# Nanobody substitutions against a FaeA/PapI family regulator

The target was a FaeA/PapI family transcriptional regulator from Enterobacterales.

Target sequence: MEGCNKGKQDNYSVIIDVIKYKFYCGEQWVSTRQIADAANMTIYQARQYLMSLSDAGVVIRAGGGKGGKVRWSLNY

Starting nanobody, numbered sequentially along the chain: EVQLVESGGGLVQTGDSLRLSCAASGSISNADFTAWFRQAPGKQRELVARVKKDGSTDYADFAKVRFTISRDTAKQTVYLQMSSLRPEDTAVYYCAVFMGLKAYWGQGTQVTVSS

None of these binders was made or assayed, so every structure and binding effect is a prediction.

## CDR1 and the base of CDR3

The first mutant, Phe33Leu, weakened the modelled interaction relative to the starting nanobody. In CDR1, Phe33 had packed against the target's Tyr12 and Leu53, whereas the leucine mutant could not be placed on the target with confidence. Leucine is also hydrophobic, but it is smaller and lacks a flat aromatic face, so it may have covered this patch less well. The starting nanobody remained the reference, meaning the best design so far, on which each new mutant was built.

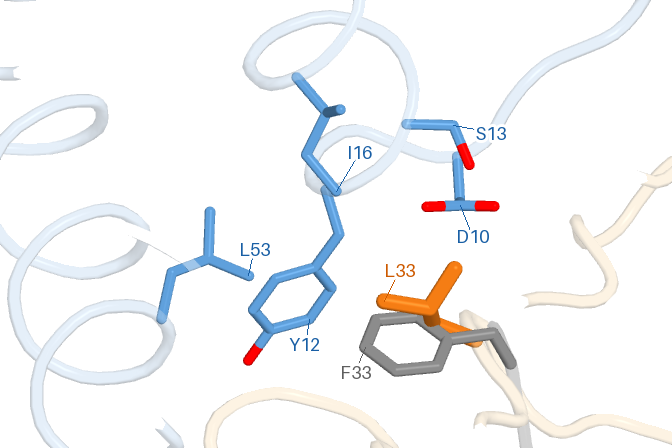
Phe33Leu near target Tyr12, Ile16 and Leu53, with the old side chain in gray, the new one in orange and target residues in blue. Each close-up shows one of several predicted models, with close polar atoms joined by dashes; a bond that most other predictions lack is treated as absent in the text.

Met99Lys had a positive predicted effect and became the new reference. Neither methionine nor lysine made a steady contact with the target from this CDR3 position, so the contacts did not explain the gain. A charged side chain may simply have suited a position exposed to solvent. Lys99 was carried forward.

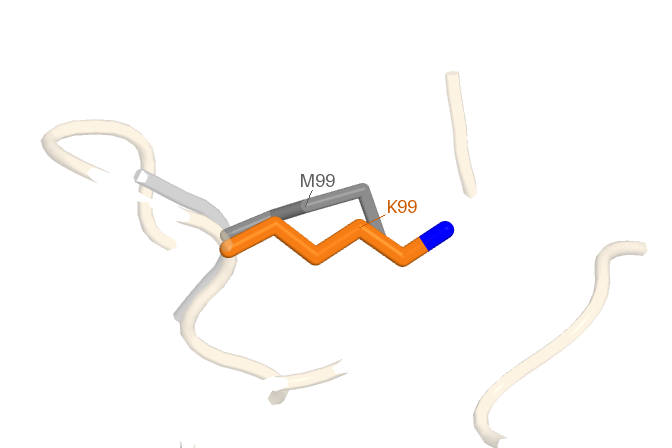
Met99Lys, with no target residue close enough to be drawn.

With Phe98Asn, the modelled interaction became much weaker. Phe98 of CDR3 had rested against the target's Tyr12 and Ala56, and no reliable binding arrangement emerged with asparagine. A small polar amide was probably a poor replacement for a ring covering nonpolar surface, because burying an amide is costly unless it finds hydrogen-bond partners.

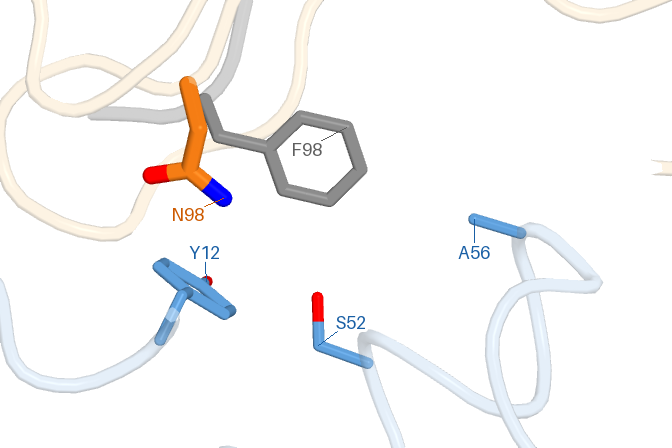
Phe98Asn overlaid on the earlier design's pose, beside target Tyr12, Ser52 and Ala56.

## The CDR2 edge

The predicted effect of Lys53Ser was strongly negative. The binder's Lys53 had only grazed target Asp10, yet the mutant's position on the target became uncertain. So light a contact hardly accounted for the loss, although charges act at a distance, and the lysine may have helped offset the acidic Asp10.

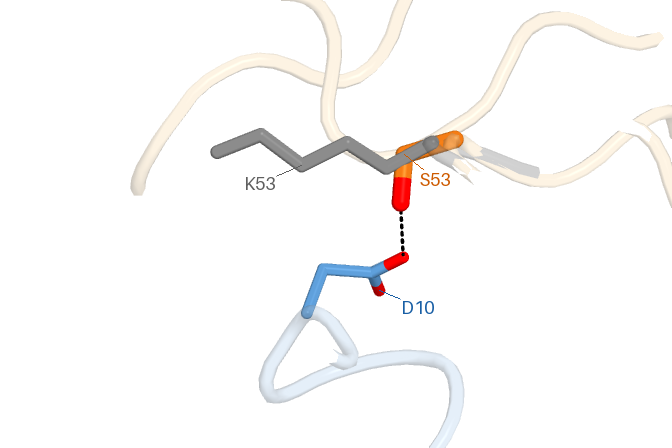
Lys53Ser beside target Asp10.

## The CDR3 tip and its CDR1 neighbors

Leu101Lys made the modelled interaction far weaker. Leu101 in CDR3 had lain against the target's Gln48 and Tyr49, and the lysine mutant gave no trustworthy complex. Although both target residues have polar ends, a tyrosine ring and a glutamine's carbon stem offer nonpolar surface. That surface likely suited a branched hydrocarbon better than a flexible side chain ending in a charge.

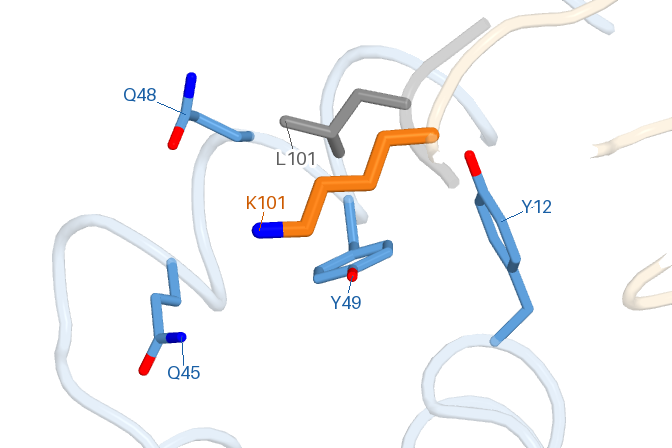
Leu101Lys superimposed on the earlier design's pose, with target Tyr12, Gln45, Gln48 and Tyr49.

One position earlier in the loop, Gly100Asn also had a large negative predicted effect. The binder's Gly100 had formed a backbone hydrogen bond to target Tyr12, and the mutant did not dock convincingly. Glycine can adopt backbone angles that are difficult for other residues, so adding a side chain may have disturbed the turn that presented this bond.

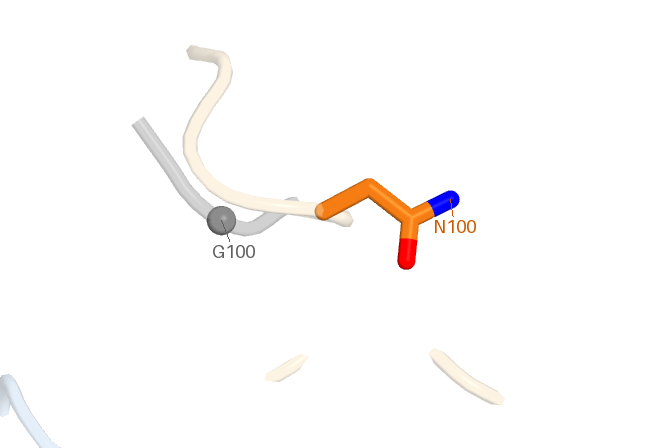
Gly100Asn laid onto the earlier design's pose, with no target residue near enough to show.

The double mutant Ser29Lys+Gly100Ile fell far below the reference in predicted binding. Ser29 in CDR1 had no steady target contact, while Gly100 had supplied the backbone bond to the target's Tyr12. The new complex was too uncertain to interpret. Isoleucine restricts the backbone and would fit the idea that this turn needed glycine, but its effect could not be separated from that of Lys29.

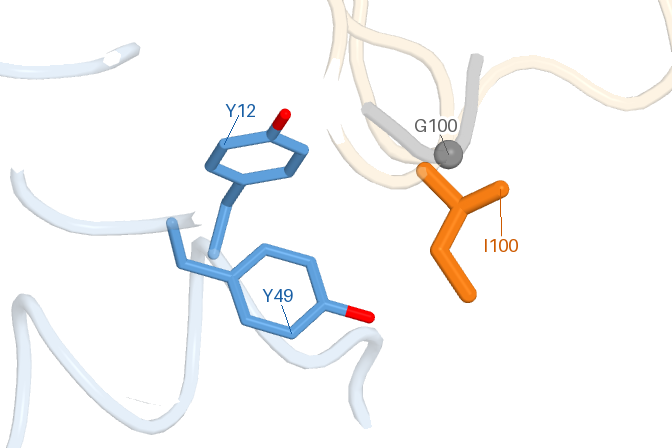
Gly100Ile near target Tyr12 and Tyr49.

## The aromatic patch and nearby CDR2 residues

Phe33Gly weakened the modelled interaction greatly. Glycine removed the entire side chain that had met the target's Tyr12 and Leu53, and no dependable placement was found. Leucine here had produced a plain loss and glycine a large one, suggesting that hydrophobic bulk helped and that the full ring served best of those tried.

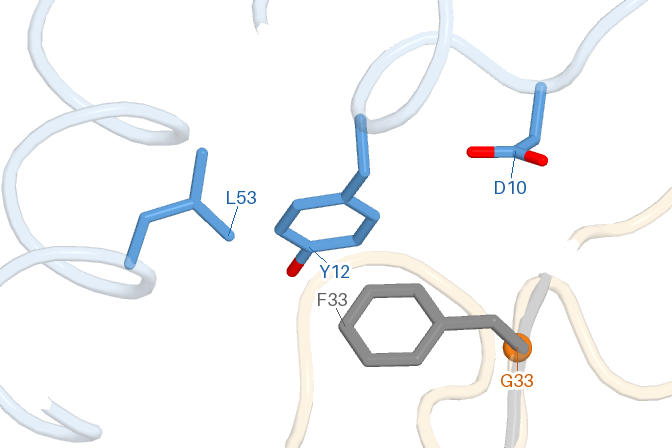
Phe33Gly overlaid on the earlier design's pose, near target Asp10, Tyr12 and Leu53.

For Lys52Tyr+Phe98Tyr, the predicted effect was strongly negative. Lys52 in CDR2 had brushed the target's Asp10 and Ser13, and Phe98 had packed against Tyr12 and Ala56. How the mutant would sit was unresolved. It had lost a positive charge near an acidic residue and gained a hydroxyl at a nonpolar contact, and either change could have been responsible.

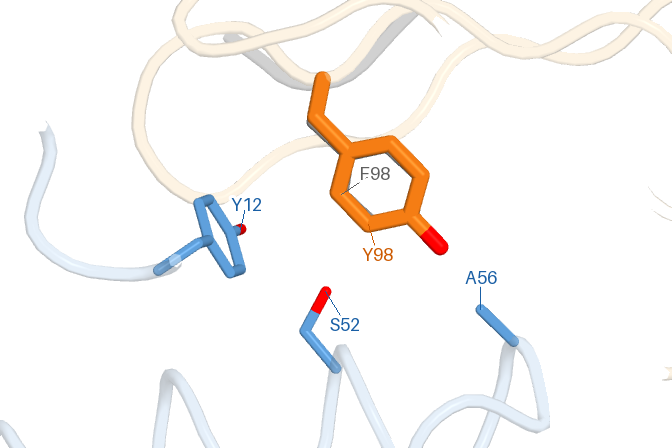
Phe98Tyr superimposed on the earlier design's pose, with target Tyr12, Ser52 and Ala56.

Arg50Lys+Phe98Ile likewise left the modelled interaction much weaker. Arg50 in CDR2 had hydrogen-bonded to target Ser13, and the mutant yielded no credible arrangement. Lysine keeps arginine's charge but lacks its reach and broad hydrogen-bonding group. Isoleucine keeps the hydrophobicity of the binder's Phe98 but not its shape. Both substitutions looked conservative, and the pairing concealed how much each cost.

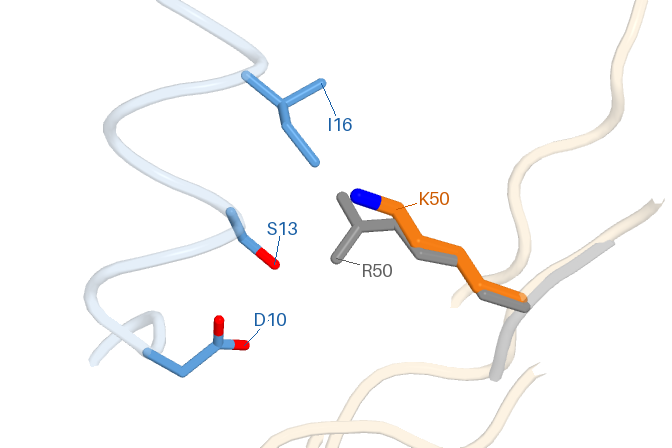
Arg50Lys laid onto the earlier design's pose, near target Asp10, Ser13 and Ile16.

A large negative effect was predicted for Asn30Asp+Lys52Gln. Asn30 in CDR1 had made no lasting target contact, and Lys52 had only lightly touched the target's Asp10 and Ser13. The mutant's orientation could not be established. Both substitutions made the binder more negative, which may have been unfavorable near Asp10. This would agree with the other mutant lacking Lys52, though neither isolated that position.

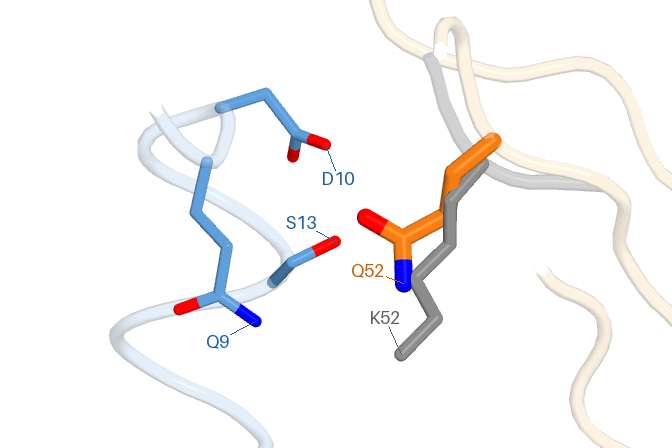
Lys52Gln overlaid on the earlier design's pose, beside target Gln9, Asp10 and Ser13.

## Side-chain shape in CDR3 and CDR2

Under Leu101Asn, the modelled interaction weakened sharply. The leucine's packing against target Gln48 and Tyr49 gave way to an ill-defined complex. Asparagine is close to leucine in shape and carries no charge, so this result, together with the lysine mutant, pointed to a need for nonpolar character.

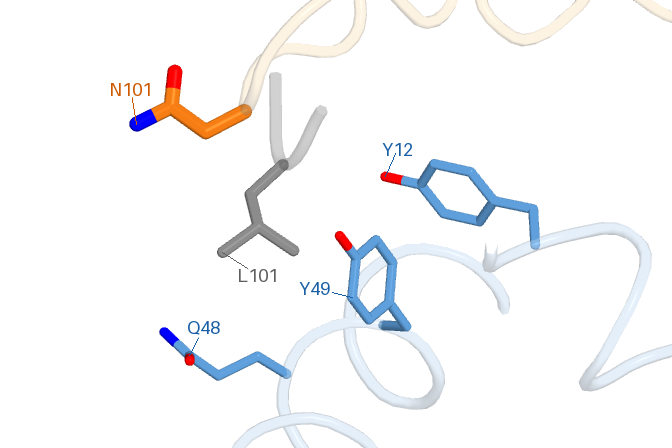
Leu101Asn superimposed on the earlier design's pose, with target Tyr12, Gln48 and Tyr49.

Asp54Glu had a strongly negative predicted effect. Asp54 in CDR2 had no steady contact with the target, and the mutant could not be positioned reliably, so the contacts offered no explanation. Aspartate often stabilizes tight turns by bonding to nearby backbone, a role that the longer glutamate might have filled poorly.

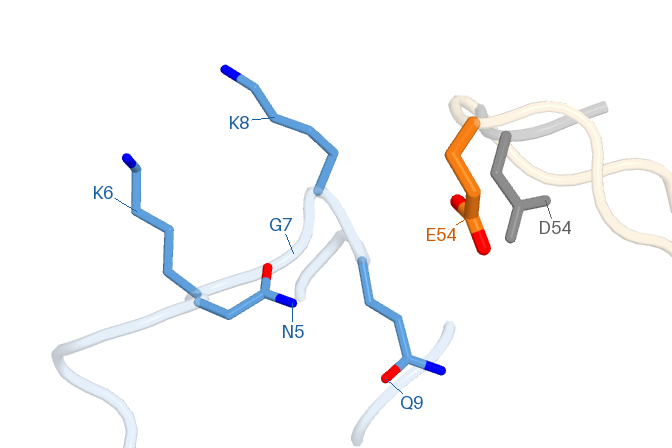
Asp54Glu near the target stretch from Asn5 to Gln9.

Gly55Thr+Gly100Trp gave a far weaker modelled interaction. Gly55 in CDR2 had not steadily engaged the target, whereas Gly100 had made the backbone bond to target Tyr12. No convincing complex remained. Replacing glycines could have distorted either loop, so the blame could not be assigned, but polar, branched and aromatic residues at position 100 had now all accompanied large losses.

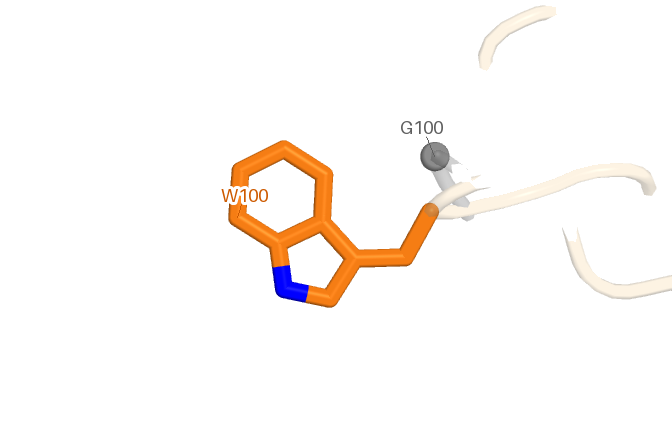
Gly100Trp, with no target residue within drawing range.

## Around target Ser52 and Asp10

With Leu101Ile+Ala103Pro, the modelled interaction grew stronger, and this mutant became the reference. Ile101 kept the leucine's packing against target Gln48 and Tyr49 and added backbone hydrogen bonds to target Tyr12 and Ser52. Ala103 in CDR3 had made no steady contact, while Pro103 just reached the target's Ser52.

Isoleucine preserved the nonpolar character that lysine and asparagine had lacked. It and proline also limit backbone motion, so together they may have held CDR3 in a shape suited to those bonds. Neither substitution was tried alone, and both were carried forward alongside Lys99.

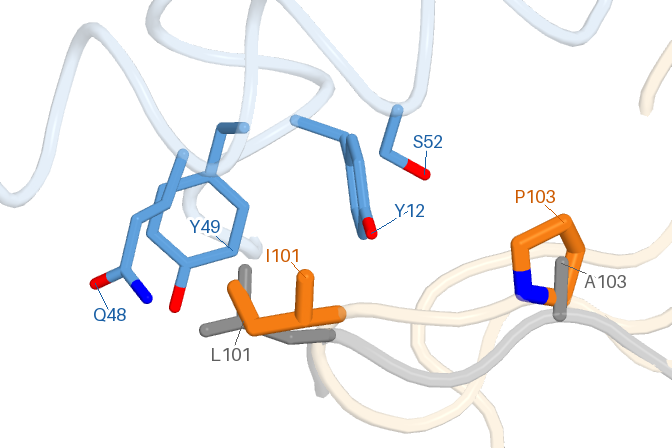
Leu101Ile+Ala103Pro with target Tyr12, Gln48, Tyr49 and Ser52.

The predicted effect of Asp32Arg+Pro103Asp was large and negative. Asp32 in CDR1 had packed against target Asp10 and Tyr12, despite sharing Asp10's charge, and Pro103 had skimmed target Ser52. The mutant had no clear binding mode. Reversing the charge at position 32 might seem helpful, but arginine is much bulkier, and losing the proline may have loosened CDR3. The pair therefore did not show whether relieving the repulsion alone would help.

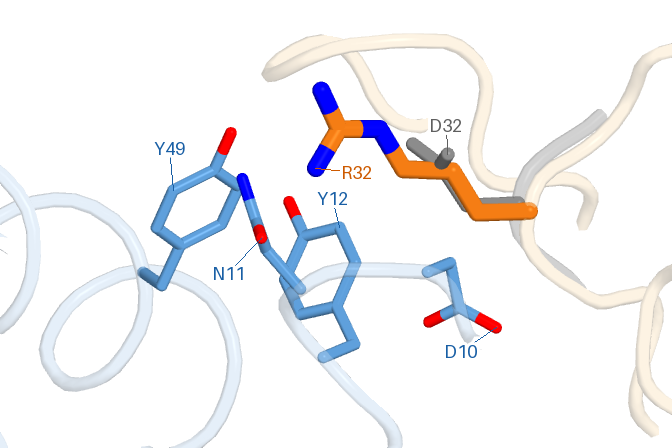
Asp32Arg laid onto the earlier design's pose, near target Asp10, Asn11, Tyr12 and Tyr49.

## The assembled interface

The best design overall was Met99Lys+Leu101Ile+Ala103Pro. Its modelled interaction was much stronger than that of the starting nanobody, although its interface was predicted with only moderate confidence.

Final sequence: EVQLVESGGGLVQTGDSLRLSCAASGSISNADFTAWFRQAPGKQRELVARVKKDGSTDYADFAKVRFTISRDTAKQTVYLQMSSLRPEDTAVYYCAVFKGIKPYWGQGTQVTVSS

In this complex, the binder's framework residue Arg45 hydrogen-bonded to the backbone of target Asp55 and Ala56, and Asp58 in CDR2 formed a salt bridge with target Lys20. Neither binder residue had been substituted, so these contacts may have reflected a small shift in how the nanobody sat.

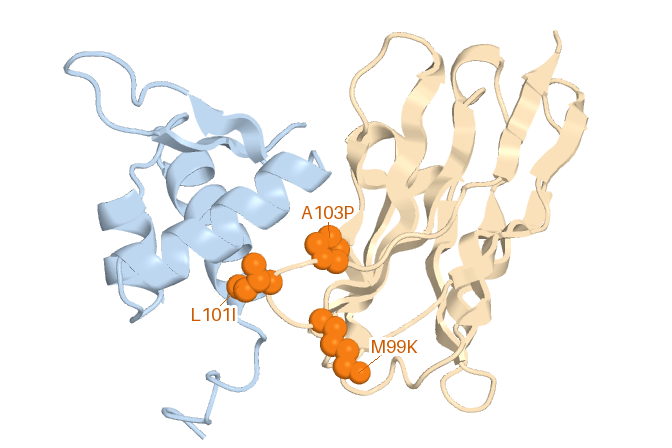
The whole final complex, with the target in pale blue, the binder in pale orange and the side chains that differ from the start as orange spheres.

## What the target wants from a binder

The predictions favored phenylalanines at binder positions 33 and 98, covering the target's Tyr12, Leu53 and Ala56. Framework Phe37 and Trp105 extended this nonpolar contact around target Ala56, with Phe37 also reaching Val58, though neither was varied. In CDR3, the preferred arrangement was Gly100 for its backbone bond to target Tyr12, followed by a branched hydrophobic residue against target Gln48 and Tyr49. The best version combined Ile101 with Pro103 and included Lys99, whose benefit came without a steady contact.

At the polar edge, the predictions favored keeping the binder's Arg50 opposite target Ser13, Lys52 and Lys53 near target Asp10, and Asp54 in CDR2, though the evidence for Arg50 and Lys52 came only from paired substitutions. They argued against shrinking the aromatic residues, placing polar side chains at 98 or 101, adding a side chain at 100, and assuming that a residue with little target contact was free to change.